# Substitutions in a minibinder for N-(5'-phosphoribosyl)anthranilate isomerase

The target is N-(5'-phosphoribosyl)anthranilate isomerase from Pirellulaceae.

Target sequence: MPVPEMFRVKICGLTDFENAIAVAHSGADAIGLNFYSGSKRRVEPATAEKIANSVRGEVQIVGLFVNATHDEIMQTQRRVGFDWIQLHGDESREFAETIHNELDIPILAASRGTLLRWGTSGEGFQPQAVLMDAAVAGEFGGTGQQTDWQLAATWRSQPQLTRFVLAGGLTPENVAEAIRMVQPSAIDVAGGVEISGKPGIKDMGRVEALVSAAQSAFARIESS

Starting binder sequence: MSEALRAYFDSPAFPAYRAAQRRGEIRLTRAQFRELRRLMRENPGLSFDEIMRRLNAAVRRKGL

Predicted starting complex, target first:
Amino acid sequence: MPVPEMFRVKICGLTDFENAIAVAHSGADAIGLNFYSGSKRRVEPATAEKIANSVRGEVQIVGLFVNATHDEIMQTQRRVGFDWIQLHGDESREFAETIHNELDIPILAASRGTLLRWGTSGEGFQPQAVLMDAAVAGEFGGTGQQTDWQLAATWRSQPQLTRFVLAGGLTPENVAEAIRMVQPSAIDVAGGVEISGKPGIKDMGRVEALVSAAQSAFARIESS
Amino acid sequence: MSEALRAYFDSPAFPAYRAAQRRGEIRLTRAQFRELRRLMRENPGLSFDEIMRRLNAAVRRKGL
């Protein structure tokens, strides 16, 4: 299965149709649709389908699941149609491999805890990209954001980690520094661009600022 | 929201693009969509037809 082009800027946690259309036109490369029932950013499946049908081909569409069953992911994929499946729970390597093979879809595996999920040995199934949530990476407790990013930067040098997404606590104000320090393949933002007090609804001024800062920072890395 | 982004969403080309997309008259690749967005952002006063003429020219010139 060919792996799709790695997006650079992903805006995750979209719950409203018109808000999602605006985000797709902001310069973002991918959008995230969260199906976890425990999330403040969960999207209704009918809304997700409507969003996907409107923006397919314009941005990459990432479906986010947390410990969902095989049948739930299969049904949601058939209804919505994703470019990536993001596994953000405690899913086993075997579960991820099953989803990948049955749907012919790339897996974005969120790392939780202190080490890369499923190891770095190159043995067994490897996800097509890894996402590190630096705010939840955990060993340093999130007490200093530059320390968290310095740890994330060490993942970039691992040979099997060719596609690495930085997430967690990113905002228009800090994303350029995060990109410069970590040099990730991509960034992922949810809360840092939301309207205050409205999880799942993006503030388009903040989205615009985030996308602009990230694109400029990536361009500077590529020219150096 | 900046004035430029507001002008983008208020442009006559934006609703026309969405309507054509819903009718199945247009399906762009991601590269072509990025160029469309750039053209519309830089030219919020142009009609959809003029935006599409410029997009088609860019597609041919740049191999999009």
């Amino acid at each position: 299965m060919p792996v799709p082009e790695m997006f650079r800027v992903k805006i995750c946690g979209l719950t409203d149709f018109e808000n999602a259309i605006a985000v797709a036109h902001s310069g973002a490369d991918a959008i995230g649709l969260n199906f976890y029932s425990g999330s403040k950013r969960r999207v209704e499946p009918a809304t997700a389908e409507k969003i996907a049908n409107s923006v397919r081909g314009e941005v990459q569409i990432v479906g986010l699941f947390v410990n969902a069953t095989h049948d739930e992911i299969m049904q949601t994929q058939r209804r919505v149609g994703f470019d990536w499946i993001q596994l953000h729970g405690d899913e086993s390597r075997e579960f991820a491999e099953t989803i990948h093979n049955e749907l012919d879809i790339p897996i974005l595996a969120a790392s939780r805890g202190t080490l890369l999920r499923w190891g770095t040995s190159g043995e067994g199934f490897q996800p097509q990209a890894v996402l590190m949530d630096a705010a939840v990476a955990g060993e340093f407790g999130g007490t200093g954001q530059q320390t968290d990013w310095q740890l994330a930067a060490t993942w970039r040098s691992q040979p099997q980690l060719t596609r690495f997404v930085l997430a967690g606590g990113l905002t228009p104000e800090n994303v350029a520094e995060a990109i410069r320090m970590v040099q990730p393949s991509a960034i992922d933002v949810a809360g840092g661009v939301e309207i205050s007090g409205k999880p799942g609804i993006k503030d388009m001024g903040r989205v615009e600022a985030l996308v602009s800062a990230a694109q400029s920072a990536f361009a500077r890395i590529e020219s150096s | 929201m900046s004035e430029a982004l507001r002008a983008y969403f208020d442009s006559p080309a934006f609703p026309a693009y969405r309507a054509a997309q819903r009718r199945g008259e247009i399906r762009l690749t991601r590269a072509q969509f990025r160029e469309l967005r750039r053209l519309m952002r830089e030219n919020p006063g142009l009609s959809f037809d003029e935006i599409m003429r410029r997009l088609n020219a860019a597609v041919r010139r740049k191999g999009l």

All structures and effects on binding described here are inferred by computation, not observed in experiments.

## Round 1: Leu5→Glu

Leu5→Glu, in the binder's first helix, is predicted to be severely damaging relative to the parent, the best design so far. Leu5 packs against target Glu208, whereas the variant has no reliable binding mode. Two neighboring carboxylates would probably repel each other. The starting design remains the parent.

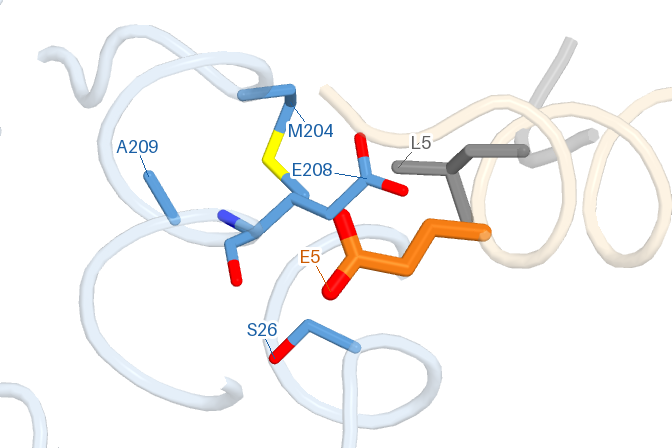
Leu5→Glu overlaid on the parent's pose near target Met204 and Glu208, with the old side chain gray, the new one orange and target residues blue. In every panel, a dashed line is a polar contact in that particular model; the description keeps to bonds found in a majority of the models.

## Round 2: Tyr8→Thr/Arg18→Val/Gln21→Tyr

Tyr8→Thr/Arg18→Val/Gln21→Tyr is predicted to be highly damaging and is dropped. In the parent, Tyr8 hydrogen-bonds to and packs against target His25, Arg18 forms a salt bridge with target Glu18, and Gln21 hydrogen-bonds to target Glu58 and the Ser54 backbone. The variant cannot be placed with confidence, and any of the three substitutions could be responsible.

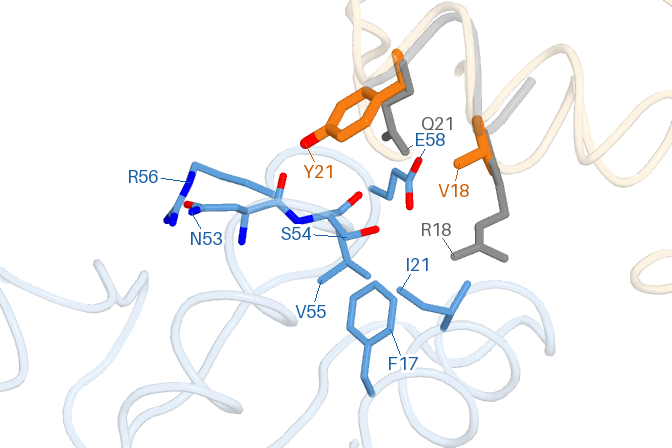
Gln21→Tyr and Arg18→Val on the parent's pose, near target Ile21, Ser54 and Glu58.

## Round 3: Phe33→Trp

Enlarging a ring in the binder's third helix, Phe33→Trp, is predicted to be very damaging. Phe33 rests against target His25 and Glu58, and the bulkier indole may not fit that space. No dependable complex emerges, so Phe33 stays.

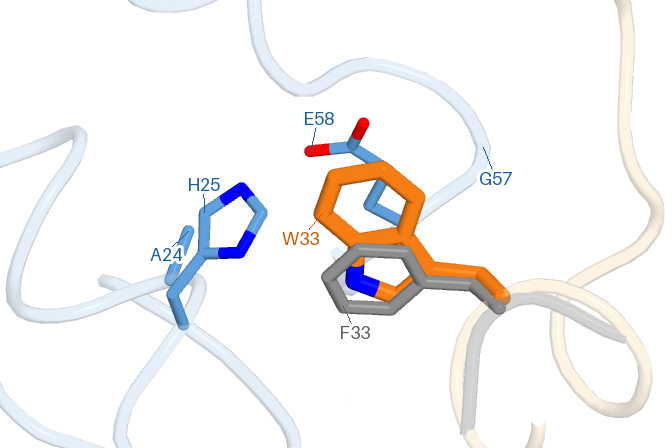
Phe33→Trp on the parent's pose, beside target His25 and Glu58.

## Round 4: Ser2→Arg/Leu5→Asn/Leu28→Ala

The combination Ser2→Arg/Leu5→Asn/Leu28→Ala is predicted to be strongly damaging. Ser2, in the binder's opening loop, hydrogen-bonds to target Glu208 through both backbone and side chain, and Leu5 packs on the same glutamate. Binder Leu28 only grazes target Gly57. Disturbing two partners of Glu208 may explain why the variant finds no settled position. The parent is kept.

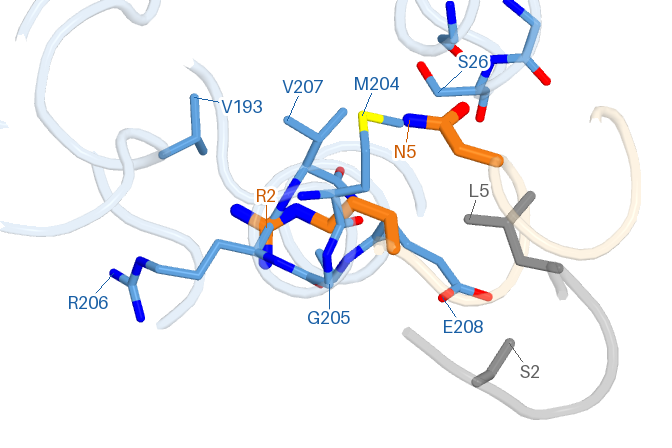
Ser2→Arg and Leu5→Asn on the parent's pose, near target His25, Met204 and Glu208.

## Round 5: Ser2→Asn/Gln21→Leu/Leu28→Phe

Ser2→Asn/Gln21→Leu/Leu28→Phe is also set aside, as it is predicted to be severely damaging. Leucine cannot make the side-chain hydrogen bonds that Gln21 offers target Ser54 and Glu58, and asparagine may not match serine's fit at target Glu208. The placement becomes uncertain, and the effect of the larger loop residue at binder position 28 cannot be separated out.

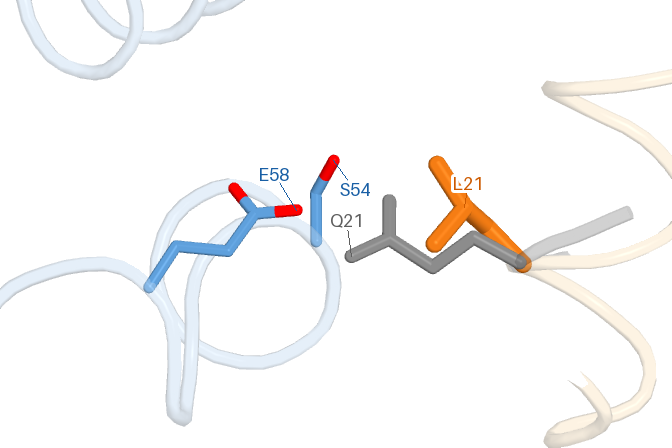
Gln21→Leu on the parent's pose, beside target Ser54 and Glu58.

## Round 6: Phe9→Leu/Tyr17→Leu/Arg37→Tyr

Together, Phe9→Leu/Tyr17→Leu/Arg37→Tyr are predicted to be highly damaging. All three original residues pack on target His25, each from a different binder helix. Tyr17 also hydrogen-bonds to target Glu58, and Arg37 to the His25 backbone. Reshaping so much of the histidine's surroundings plausibly costs the binder its defined position, and none of the substitutions is kept.

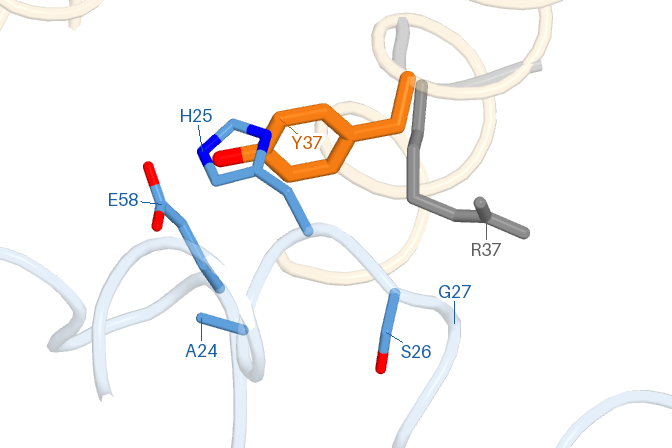
Arg37→Tyr on the parent's pose, near target Ala24, His25 and Gly27.

## Round 7: Arg30→Val

Arg30→Val is predicted to be very damaging, leaving the parent unchanged. Arg30, in the third helix, packs on target Gln60 and shares a backbone-to-backbone hydrogen bond with target Gly57. Valine could in principle keep that bond, yet no credible complex results. Its short, branched side chain may lose the packing and sit poorly in a helix.

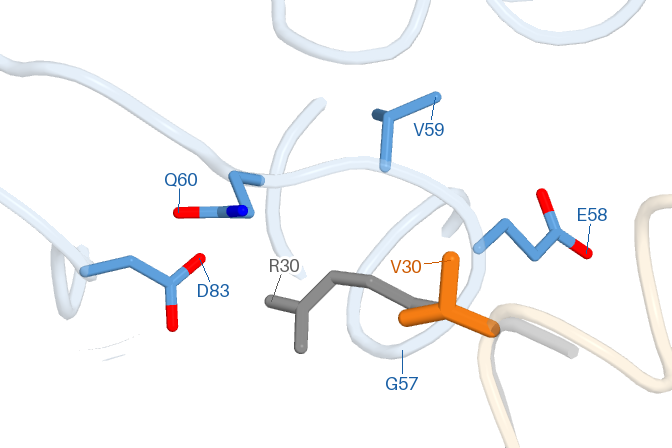
Arg30→Val on the parent's pose, near target Gly57, Glu58 and Gln60.

## Round 8: Gln21→His

Although it keeps a polar side chain, Gln21→His is predicted to be strongly damaging. From the second helix, flexible Gln21 reaches both the backbone of target Ser54 and target Glu58. A rigid imidazole may be unable to serve both partners. The binding mode is left unresolved, and the substitution is discarded.

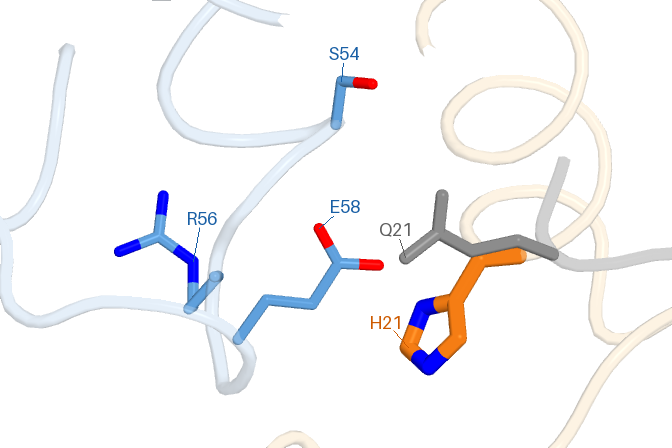
Gln21→His on the parent's pose, near target Ser54, Arg56 and Glu58.

## Round 9: Leu5→His/Phe14→Ser/Leu28→Tyr

Leu5→His/Phe14→Ser/Leu28→Tyr is predicted to be severely damaging. Serine is too small to replace the packing of Phe14 on target His25, while histidine brings polarity to the contact with target Glu208. Either could underlie the lack of a convincing complex, as could the bulkier residue near target Gly57. The parent stands.

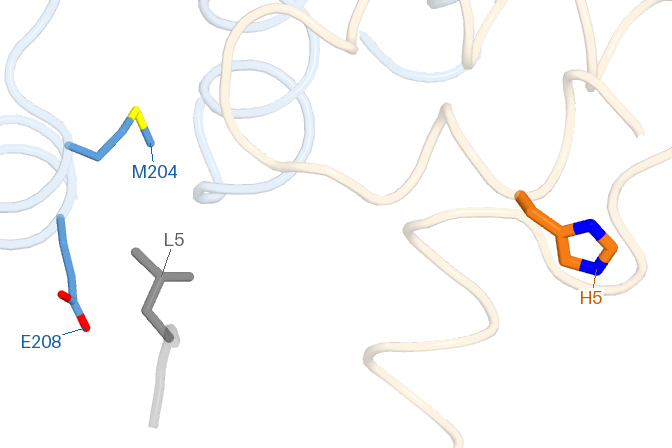
Leu5→His on the parent's pose, beside target Met204 and Glu208.

## Round 10: Tyr8→Trp

Exchanging aromatics with Tyr8→Trp is predicted to be highly damaging. Tyr8, in the first helix, both packs on target His25 and hydrogen-bonds to it. Tryptophan is larger and holds its donor elsewhere, so it probably cannot do both jobs. The variant has no trustworthy placement, and Tyr8 is retained.

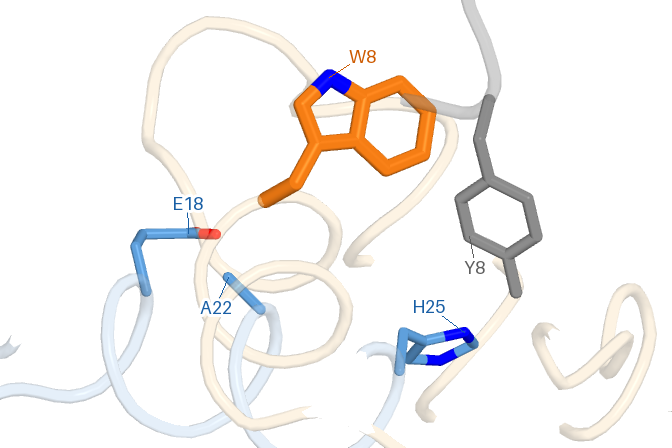
Tyr8→Trp on the parent's pose, near target Glu18, Ala22 and His25.

## Round 11: Leu5→Ile/Arg18→Lys/Arg37→Thr

Leu5→Ile/Arg18→Lys/Arg37→Thr is predicted to be very damaging and goes no further. Lysine preserves the charge that Arg18 presents to target Glu18, though not the shape that packs on target Ile21. Isoleucine moves a branch point near target Glu208, and threonine probably falls short of the target His25 backbone that Arg37 reaches. With no reliable complex, the cause stays open.

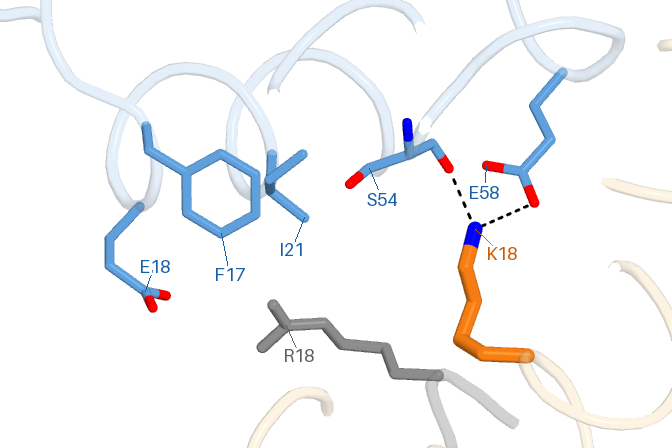
Arg18→Lys near target Phe17, Glu18 and Ile21.

## Round 12: Arg22→Ala

Arg22→Ala is predicted to be advantageous, and this variant becomes the parent. Neither residue at this second-helix position makes a lasting contact with the target, so contacts do not explain the gain. Alanine favors helices and might steady the segment carrying binder Tyr17, Arg18 and Gln21.

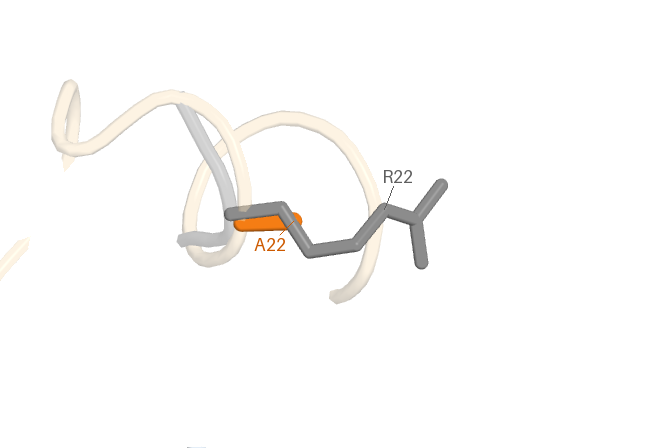
Arg22→Ala, with no target residue close enough to be drawn.

## Round 13: Phe9→Arg/Phe14→Tyr/Arg37→Tyr

Against the new parent, Phe9→Arg/Phe14→Tyr/Arg37→Tyr is predicted to be strongly damaging and is not adopted. Arginine puts a charge where Phe9 packs on target Ala22 and His25, and the two tyrosines alter further partners of His25. The variant cannot be positioned reliably. Both combinations containing Arg37→Tyr fare badly, but neither isolates it.

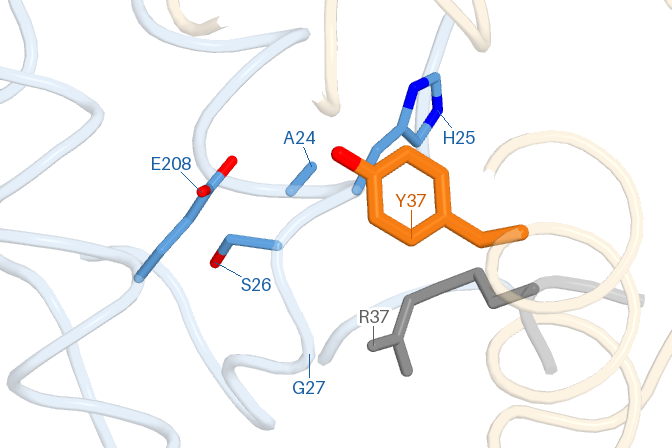
Arg37→Tyr near target His25, Ser26 and Gly27.

## Round 14: Gln21→Lys

Gln21→Lys is predicted to be advantageous and joins Ala22 in the parent. Lysine keeps the hydrogen bond to the backbone of target Ser54 and adds one to the backbone of target Arg56. It also packs on target Glu58, where a salt bridge replaces glutamine's hydrogen bond. A flexible, positively charged donor seems well suited to these clustered oxygens, which would also fit the poor showing of histidine and of the combinations containing leucine or tyrosine here.

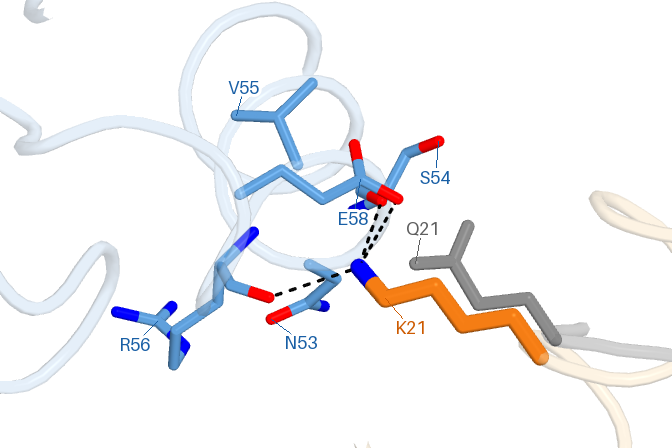
Gln21→Lys beside target Ser54, Arg56 and Glu58.

## Round 15: Leu5→Phe/Phe9→Leu/Asn56→Arg

The set Leu5→Phe/Phe9→Leu/Asn56→Arg is predicted to be advantageous, and all three substitutions pass into the parent. Where Leu5 packs only on target Glu208, Phe5 also reaches target His25, Ser26 and Met204. Leu9 gives up the His25 contact and merely brushes target Ala22. Binder position 56, in the fourth helix, has no persistent target contact before or after.

The smaller Leu9 may make room for the ring of Phe5, but no substitution can be credited alone. Phe9→Leu also appears in round 6, so its value has to be judged alongside its companions.

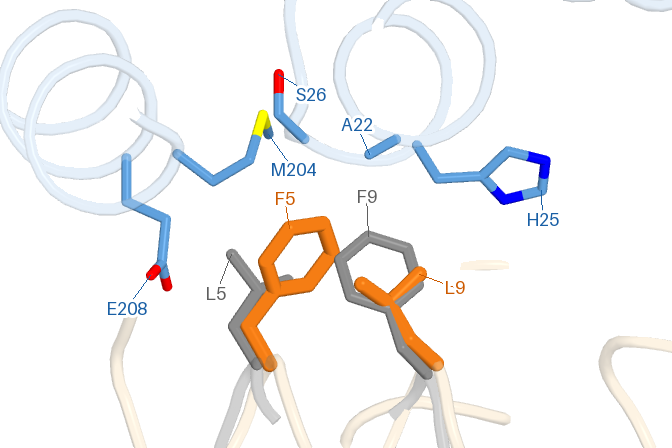
Leu5→Phe and Phe9→Leu near target Ala22, His25, Ser26, Met204 and Glu208.

## Round 16: Tyr17→Lys

Tyr17→Lys is predicted to be severely damaging. Tyr17 packs on target His25 and Glu58 and hydrogen-bonds to the latter. Lysine could pair with the glutamate, but it lacks the ring that spans both residues, and binder Lys21 already supplies a positive charge there. The complex loses its defined arrangement, so Tyr17 stays.

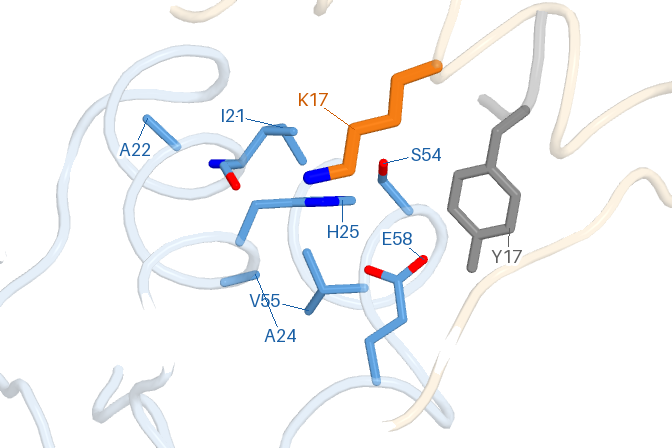
Tyr17→Lys on the parent's pose, near target Ile21, His25 and Glu58.

## Round 17: Phe14→His/Lys21→Tyr/Phe33→Leu

Phe14→His/Lys21→Tyr/Phe33→Leu is predicted to be highly damaging. It replaces two phenyl rings that pack on target His25 and removes the charge that pairs with target Glu58. These losses may add up, though the variant's uncertain placement prevents ranking them. The parent is retained.

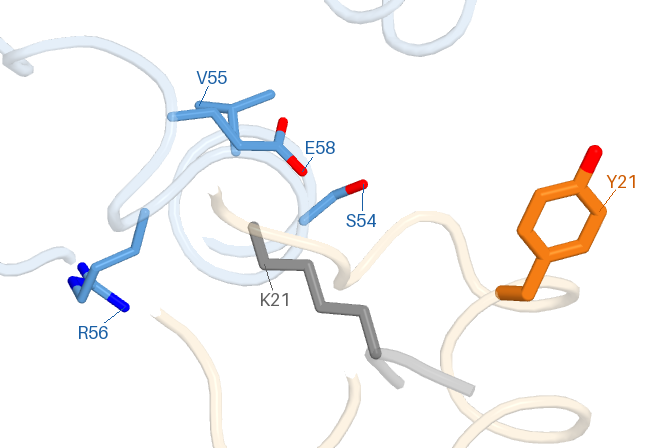
Lys21→Tyr on the parent's pose, near target Ser54, Arg56 and Glu58.

## Round 18: Phe5→Tyr

Adding a hydroxyl through Phe5→Tyr is predicted to be strongly damaging. Tyr5 still packs on target His25, Ser26, Met204 and Glu208, and it gains a hydrogen bond to the backbone of target Ala22. The contacts therefore do not account for the loss. Burying the hydroxyl may cost more in lost hydration or strain than the bond returns. Phe5 is kept.

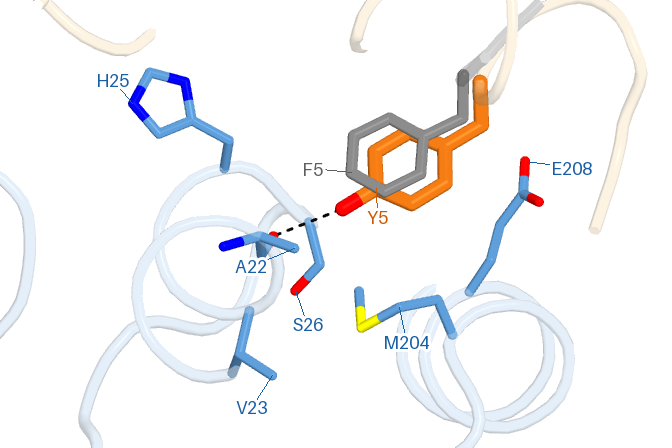
Phe5→Tyr among target Ala22, His25, Ser26, Met204 and Glu208.

## What the predictions favor for this target

The best design comes from round 15 and carries Leu5→Phe/Phe9→Leu/Gln21→Lys/Arg22→Ala/Asn56→Arg. It is predicted to be greatly improved over the start, with a confidently modelled interface.

Final binder sequence: MSEAFRAYLDSPAFPAYRAAKARGEIRLTRAQFRELRRLMRENPGLSFDEIMRRLRAAVRRKGL

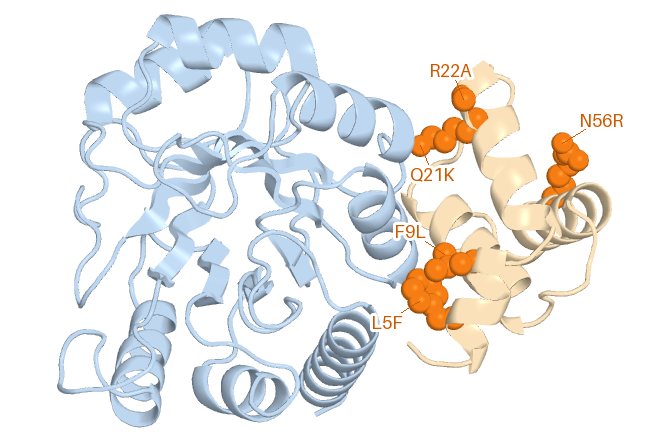
The whole final complex, with the target pale blue, the binder pale orange and the side chains that differ from the start as orange spheres.

The predictions favor surrounding target His25 with closely fitted aromatic rings, namely binder Phe5, Tyr8, Phe14, Tyr17 and Phe33, while binder Arg37 hydrogen-bonds to its backbone. Position 5 does best as phenylalanine, tested alongside Leu9 and Arg56 in the binder.

Around this center, they favor positive charges facing the target's glutamates: binder Arg18 at Glu18, Lys21 at Glu58 and Arg41 at Glu208. Lys21 has the most direct support, with a flexible side chain that also reaches target backbone oxygens. Binder Ser2 adds hydrogen bonds to target Glu208, and binder Arg30 packs on target Glu58 in the final model. Away from the contacts, alanine is preferred to arginine at binder position 22.

The binder substitutions to avoid, according to these predictions, are tryptophan at 8 or 33, glutamate or tyrosine at 5, lysine at 17, histidine at 21 and valine at 30. Fit appears to matter more here than added bulk or an extra hydrogen bond.